Design review: an antibody Fv against a Gracilibacillus SLAP domain-containing protein

The target, a SLAP domain-containing protein from Gracilibacillus or possibly one domain of it: MQRLLLEDKWKKTISNQDLDIIEKVFNQTKTAEENEQIRIVPIRFAVNHRKDLLCITLIHNYAETNVDLTKVEINIRKNDEILASHLFEENRLQLDAKTSMPWTFIFPEDVIGKHDISGELSIDINYWKND

The starting Fv: VH: QVQLQESGPGLVAPSQSLSITCTVSGFSLTSFRVNWVRQPPGKGLEWLGMILQDGSTYYNSALKSRLSISKDNSKSQVFLKMNSLHTDDTARYYCARALSSELRYWGQGTTVTVSS VL: DIVLTQSPASLSASVGETVTITCRASGNVDNKLAWYQQKQGKSPQLLVYYAKKLADGVPSRFSGSGSGTQYSLKINSLQPDDFGSYYCQHGLNKYTFGGGTKLEIK

Backbone model:
């Protein structure tokens, strides 16, 4: 049974509206497609005062084993083109079996460059076990 | 606009070392990883290794002891080095960049012949 | 390490026929499976990624399917330009290619 886990700092700072959105997206996506193991689902994109792009996501581990996502490559796509790709080192990003967790990835402005980030964006994830 | 181009020695003697340079344009090596693939004449594709954005490397397990991949981000160049060449290392050598995990952008490849 | 077993190794077919090429993985590859076409003397060209998404510019007569350990590439209504070699590929920690399928005109 897939479960939703929020880190403590998310629990302390999250608005009721954001929690409702996360729970809705979780319920819509908690069931894996056939043989699917890891999925990242965009919840929303935002820009902070430093003009970084915040990618608020829900990450699913549908597998029966724990997964280590502490070294991940996150790609942002628009119209099947990769607008930005960044290698993240997220020391706390580990998911237990059958666990989903919201996570925000922050793309610095210089990684995004002059690309138009308006409109519909999608996201994918690559990860490495033990380098 | 994404382009990769391989440059290598052409002919190399056995037991010597191979060095190939991949020059890239249209993207930054700090943002995208690069893969090396080879193809012996009349045979299939063989992945050799890759270098990630942070400079960490991954290699084909069978070839790891002979391979070294490095890069110079400021020159937009990725380097493949292979030691102790055999005649069966004769192949076309490619560098390629992924969209995500799939290899969308390929160089033309450079042929390396290992012969006495 | 994942091993990809591709079949058949070679295939003869006529223009207008439909063919299917298969790729079996030694473990679940989580739909991270791509297909390439390579014409003689040319670099490989991406056809399909994520098991079934067509790359930009690829004709709709190509289609990918499968999940887990079993994947297929189907080519409907073969055209003269479709003859060449086809490879499946998986990449996560390390990359691997299938052994290839040579598609020849009958």
């Amino acid at each position: 049974m897939q479960r939703l886990l929020l880190e403590d700092k998310w629990k302390k700072t999250i608005s009721n509206q954001d929690l409702d959105i996360i729970e809705k997206v979780f319920n819509q996506t908690k069931t894996a497609e056939e043989n699917e193991q890891i999925r990242i689902v965009p919840i929303r994109f935002a820009v902070n005062h430093r003009k970084d792009l915040l990618c608020i996501t829900l990450i699913h581990n549908y597998a029966e084993t724990n997964v280590d996502l502490t070294k991940v490559e996150i790609n942002i796509r628009k119209n099947d083109e990769i607008l930005a790709s960044h290698l993240f080192e997220e020391n706390r990003l580990q998911l237990d079996a059958k666990t989903s967790m919201p996570w925000t990835f922050i793309f610095p402005e210089d990684v995004i460059g002059k690309h138009d980030i308006s409109g519909e964006l999608s996201i994918d994830i690559n990860y490495w076990k033990n380098d | 606009q994404v382009q990769l181009q391989e440059s290598g020695p052409g002919l190399v003697a056995p037991s010597q070392s191979l060095s190939i340079t991949c020059t890239v344009s249209g993207f930054s090596l700090t943002s995208f990883r690069v893969n090396w693939v080879r193809q012996p004449p009349g045979k299939g594709l063989e992945w050799l290794g890759m270098i990630l954005q942070d400079g960490s490397t991954y290699y084909n397990s069978a070839l790891k002891s002979r391979l070294s991949i490095s890069k110079d981000n400021s020159k937009s160049q990725v380097f493949l080095k292979m030691n102790s060449l055999h005649t069966d290392d004769t192949a076309r050598y490619y560098c390629a960049r992924a969209l995500s995990s799939e290899l969308r952008y390929w160089g033309q490849g450079t042929t390396v012949t290992v012969s006495s | 390490d994942i091993v990809l077993t591709q079949s058949p190794a070679s295939l003869s077919a006529s223009v207008g026929e439909t063919v299917t090429i298969t790729c079996r993985a030694s473990g679940n590859v989580d739909n991270k499976l791509a297909w390439y076409q390579q014409k003689q003397g040319k670099s490989p060209q991406l056809l399909v990624y994520y098991a079934k998404k067509l790359a930009d510019g690829v004709p709709s007569r190509f289609s990918g399917s499968g999940s887990g350990t079993q994947y297929s590439l189907k080519i409907n209504s073969l055209q003269p330009d479709d003859f060449g070699s086809y490879y499946c590929q998986h990449g996560l920690n390390k990359y691997t290619f299938g052994g290839g399928t040579k598609l020849e005109i009958k």

The site lies mostly on the target's strands. VH meets target K71, E73, I82, L87 and W128, and its CDR3 reaches target N75, R77, D124 and N126. VL covers target N35 to I38, D80 and much of D124 to K129. Numbering is sequential along each chain. All structures and outcomes here are model predictions, untested by experiment. Each round modifies the incumbent, the best design so far.

Round 1 makes VH Y58->M and S101->I. The variant's estimated affinity is close to that of the starting design, which remains the incumbent. Methionine lies against target W128 as tyrosine did, and VH 101 only grazes target N126 either way, so neither position takes on a new role.

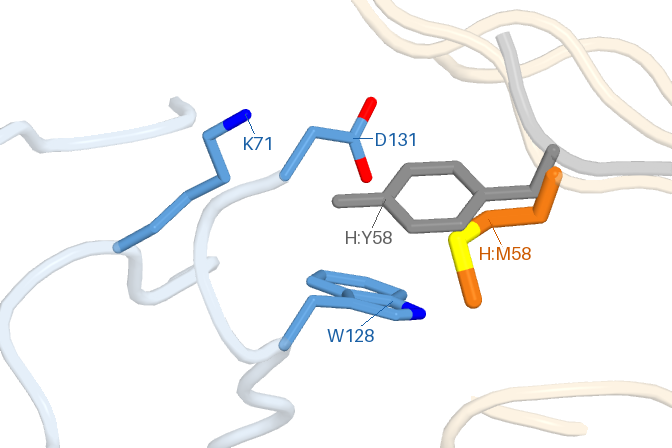
VH Y58->M near target K71, W128 and D131, with the old side chain gray, the new one orange and target residues blue. These views use one predicted model apiece and draw its polar contacts as dashes; the text goes by what most predictions agree on, which may be fewer bonds.

Round 2 combines VH S31->F, Q53->Y and L99->T with VL L92->M. The modelled complex is far less stable. VH F31 reaches target D110 and V111, VH Y53 hydrogen-bonds to target S85 as well as E73, and the other two keep their partners. However, VH D54 loses its salt bridge to target K71, and VL Y49 its bond to target D80. The added rings may disturb the surrounding fit.

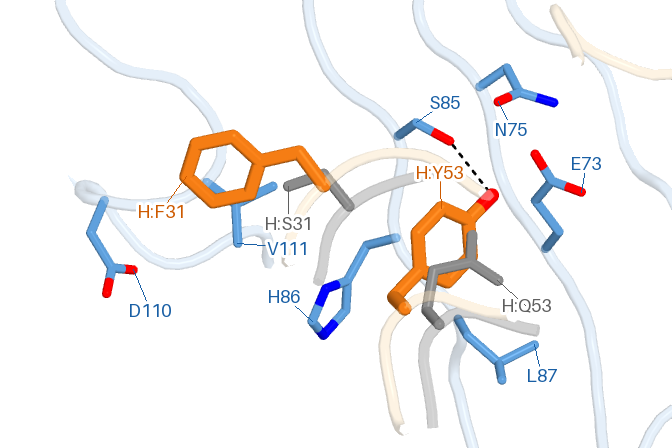
VH Q53->Y and S31->F with target E73, S85, L87, D110 and V111.

Round 3 tries VH R33->E and S100->P. The Fv is predicted to bind far more loosely. VH R33 formed a salt bridge with target E73, and VH S100 hydrogen-bonded to target N75, D124 and N126. The variant cannot be placed reliably, but an acid facing an acid and a proline constraining the loop are both plausible costs.

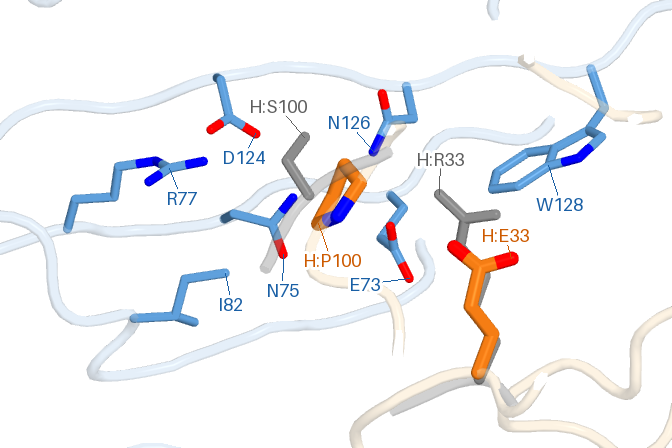
VH S100->P and R33->E laid onto the earlier pose, near target E73, N75, D124 and N126.

Round 4 pairs VH L52->Y with S101->R. Estimated affinity is far below the incumbent's. VH L52 rested against target L87 and W128, while VH S101 hardly met the target. No dependable structure emerges; tyrosine may be too large for the leucine's space, though the arginine could also be responsible.

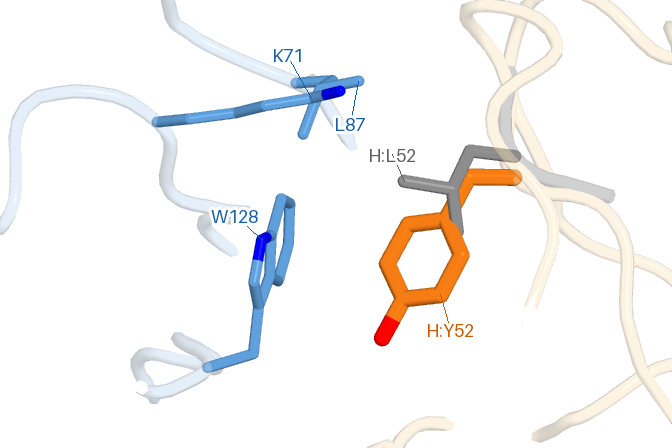
VH L52->Y beside target K71, L87 and W128.

Round 5 makes VH S31->K and VL Y49->F. The complex is predicted to be more stable, and both changes carry forward. VH 31 gives up a backbone hydrogen bond to target S85 and now only brushes it. VL 49, a framework position, trades a hydrogen bond to target D80 for packing against target R77. A ring lying along the arginine may be the more useful contact.

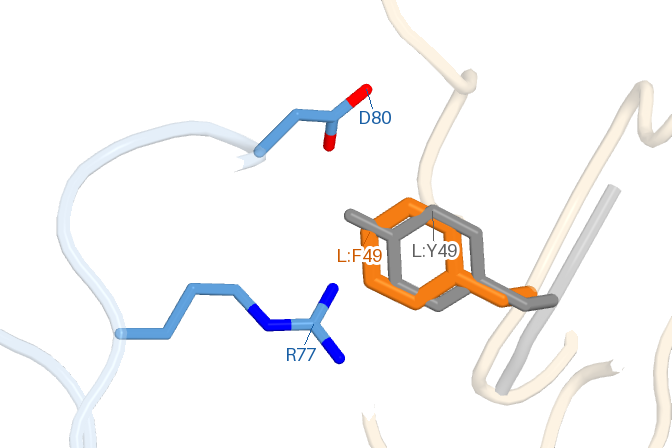
VL Y49->F with target R77 and D80.

Round 6 tries VH L52->K and L99->T. The Fv is expected to bind much more loosely. VH L52 touched target L87 and W128, and VH L99 touched target I82. The new arrangement is uncertain, but both changes bring polar groups to hydrophobic surface, where burying a lysine would be especially costly.

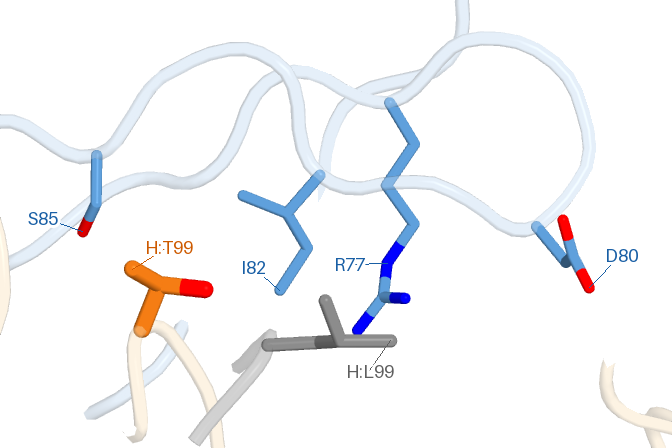
VH L99->T near target R77, D80, I82 and S85.

Round 7 combines VH L52->M, Q53->V and Y58->V with VL L92->T. Affinity is estimated to be lower than the incumbent's. VH M52 keeps target W128 but releases target L87. Neither valine makes a lasting contact, which removes a hydrogen bond to target E73 and packing on target L87 and W128. VL 92 loosens from target N126 and Y127. Short branched side chains probably lack the reach for this surface.

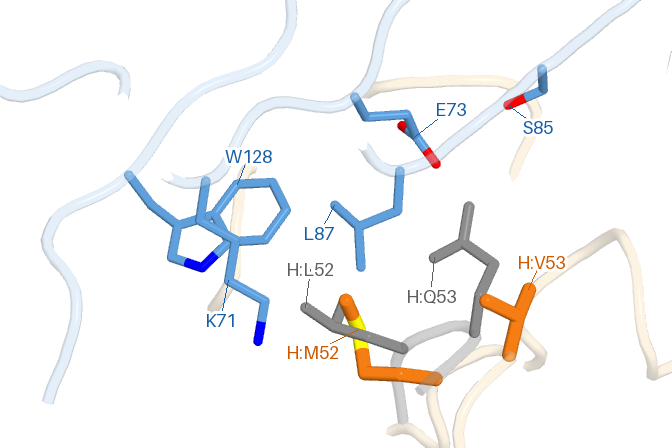
VH L52->M and Q53->V with target E73, L87 and W128.

Round 8 pairs VH F32->P with VL D30->G. The computed complex is far less stable. VH F32 covered target I82 and S85, and VL D30 hydrogen-bonded to the backbone of target Q37 and I38. The Fv now sits differently and both replacements merely skim the target, suggesting that one or both original residues help set its orientation.

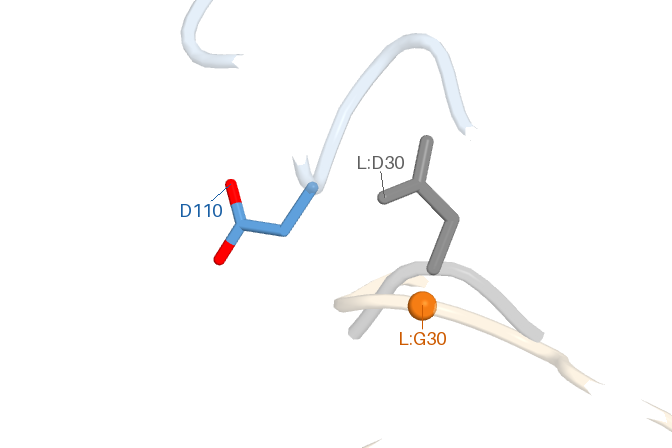
VL D30->G near target D110, with the old binder laid onto the new pose.

Round 9 makes VH K31->S and VL L92->I. The Fv is predicted to bind about as before, so the incumbent stays. VH 31 grazes target S85 either way, and VL 92 exchanges packing on target N126 and Y127 for a backbone hydrogen bond to target W128. Restoring the serine without apparent cost points to VL F49 as the source of round 5's gain, although the second change prevents a clean test.

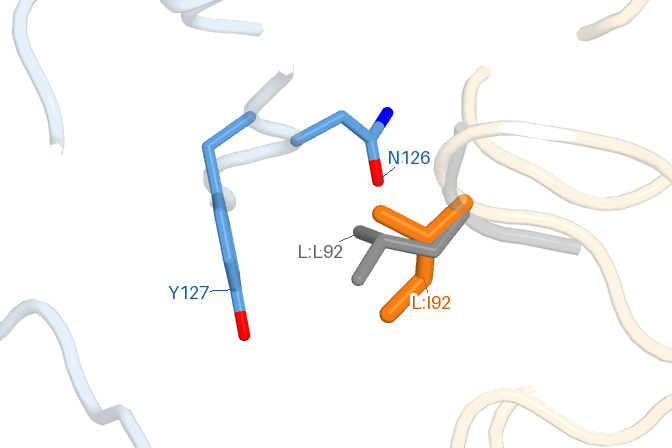
VL L92->I beside target N126 and Y127.

Round 10 combines VH S100->A and R104->Y with VL L92->G and K94->R. Estimated affinity is higher than the incumbent's, and all four carry forward. VH S100, by now hydrogen-bonded only to target N126, becomes an alanine resting on target D124. VH 104 gains a faint contact with target D80, VL 92 loses its packing, and VL 94 still has no stable partner. Alanine may be easier to bury than an underused hydroxyl, but the contacts do not clearly explain the gain or single out a change.

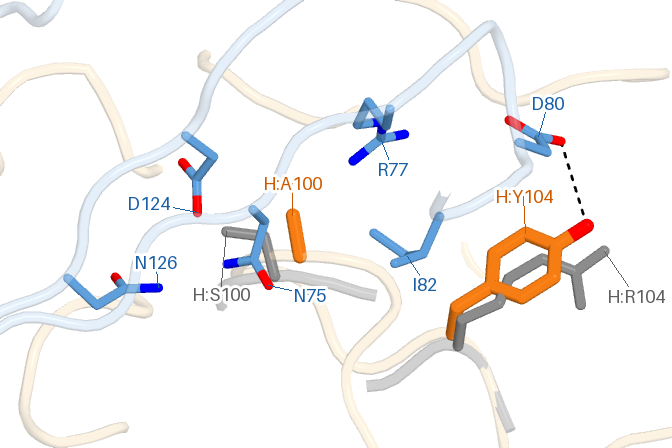
VH S100->A and R104->Y with target R77, D80, D124 and N126.

Round 11 tries VH R33->P, D54->E and S101->N with VL Y50->F. The predicted complex is far less stable. In the incumbent, VH R33 and D54 form salt bridges with target E73 and K71 respectively, and VL Y50 hydrogen-bonds to target D124. There is no trustworthy new pose, but proline removes the arginine's charge and phenylalanine the tyrosine's hydroxyl, and either could matter.

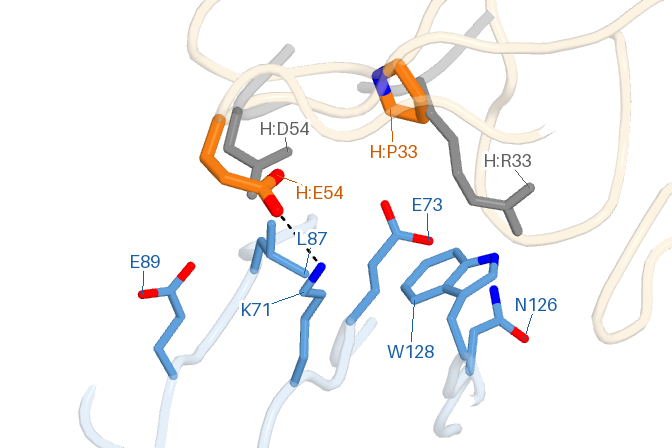
VH D54->E and R33->P with target K71, E73, E89 and W128.

Round 12 makes VH S101->D and Y105->F. The Fv is expected to bind far more loosely. VH 101 still grazes target N126, and VH 105 remains without a steady partner. Elsewhere, VH Y58, L99 and A100 lose contacts with target K129, D80 and D124 respectively. Repulsion between the new aspartate and target D124 could be displacing the loop, though the evidence is indirect.

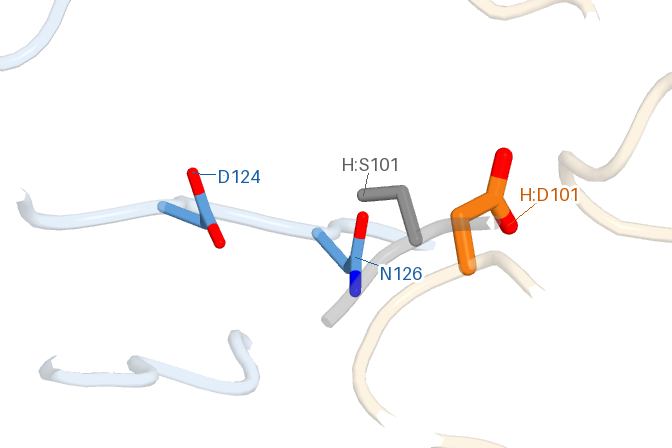
VH S101->D near target D124 and N126.

Round 13 pairs VL K32->S with Y50->L. Estimated affinity falls far below the incumbent's. Serine loses the lysine's hydrogen bonds to target N126 and the target I125 backbone. Leucine touches target R77 and D124 but cannot replace the tyrosine's hydrogen bond. The Fv shifts, and VH F32 and R33 lose packing, so these VL bonds may help hold both chains in register.

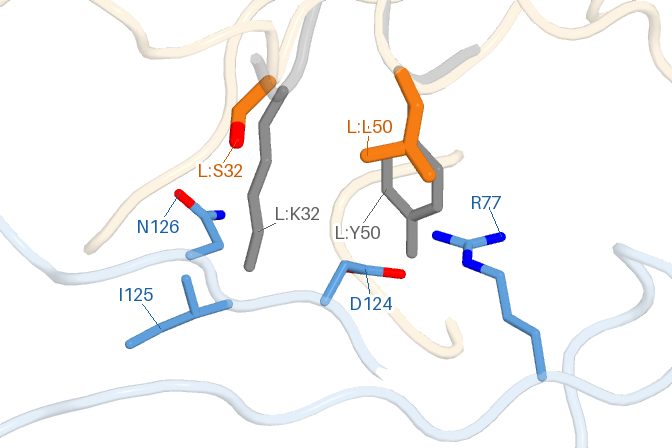
VL Y50->L and K32->S with target R77, D124, I125 and N126, the old binder laid onto the new pose.

Round 14 tries VH A100->L and E102->R. The modelled complex is far less stable. VH A100 sat against target D124, and VH E102 formed a salt bridge with target R77. The variant has no convincing placement; leucine may crowd the alanine's space, and the new arginine would face a like charge.

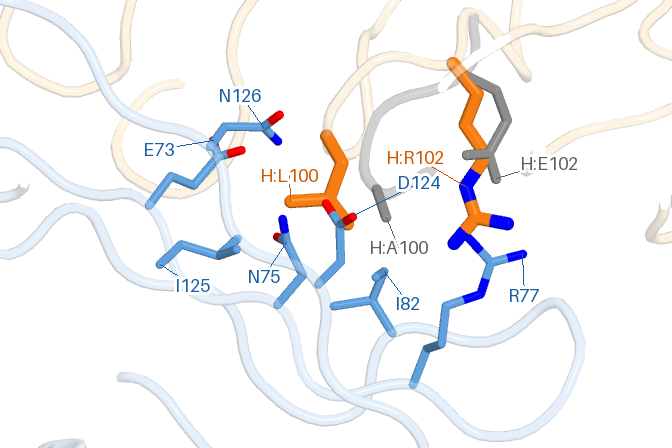
VH A100->L and E102->R laid onto the earlier pose, near target N75, R77, D124 and N126.

The best design is that of round 10, carrying VH S31->K, S100->A and R104->Y with VL Y49->F, L92->G and K94->R. It is predicted to bind more tightly than the start, and its interface is modelled with moderate confidence.

Its sequence: VH: QVQLQESGPGLVAPSQSLSITCTVSGFSLTKFRVNWVRQPPGKGLEWLGMILQDGSTYYNSALKSRLSISKDNSKSQVFLKMNSLHTDDTARYYCARALASELYYWGQGTTVTVSS VL: DIVLTQSPASLSASVGETVTITCRASGNVDNKLAWYQQKQGKSPQLLVFYAKKLADGVPSRFSGSGSGTQYSLKINSLQPDDFGSYYCQHGGNRYTFGGGTKLEIK

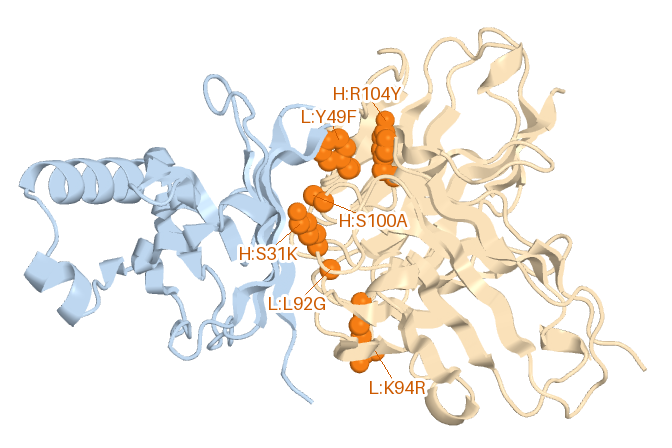
The final complex, with the target pale blue, the binder pale orange and side chains that differ from the start as orange spheres.

The predictions favor hydrophobic packing surrounded by matched charges, though every round changes several residues and each preference is therefore an inference. The packing comes from VH L52 on target L87 and W128, VH F32 and L99 on target I82, and VL F49 on target R77. The charge pairs are VH R33 with target E73, VH D54 with target K71, and VH E102 with target R77. The favored designs also keep hydrogen-bonding side chains at VH Q53 and VL D30, K32 and Y50, and a small residue at VH 100.

VL 92 appears tolerant, as do serine or lysine at VH 31 and tyrosine or methionine at VH 58. The predictions argue against reversed charges at the salt bridges, prolines in the contacting loops, an aromatic or charged residue at VH 52, threonine at VH 99, an acid at VH 101, and shortening the side chains that reach the target's backbone.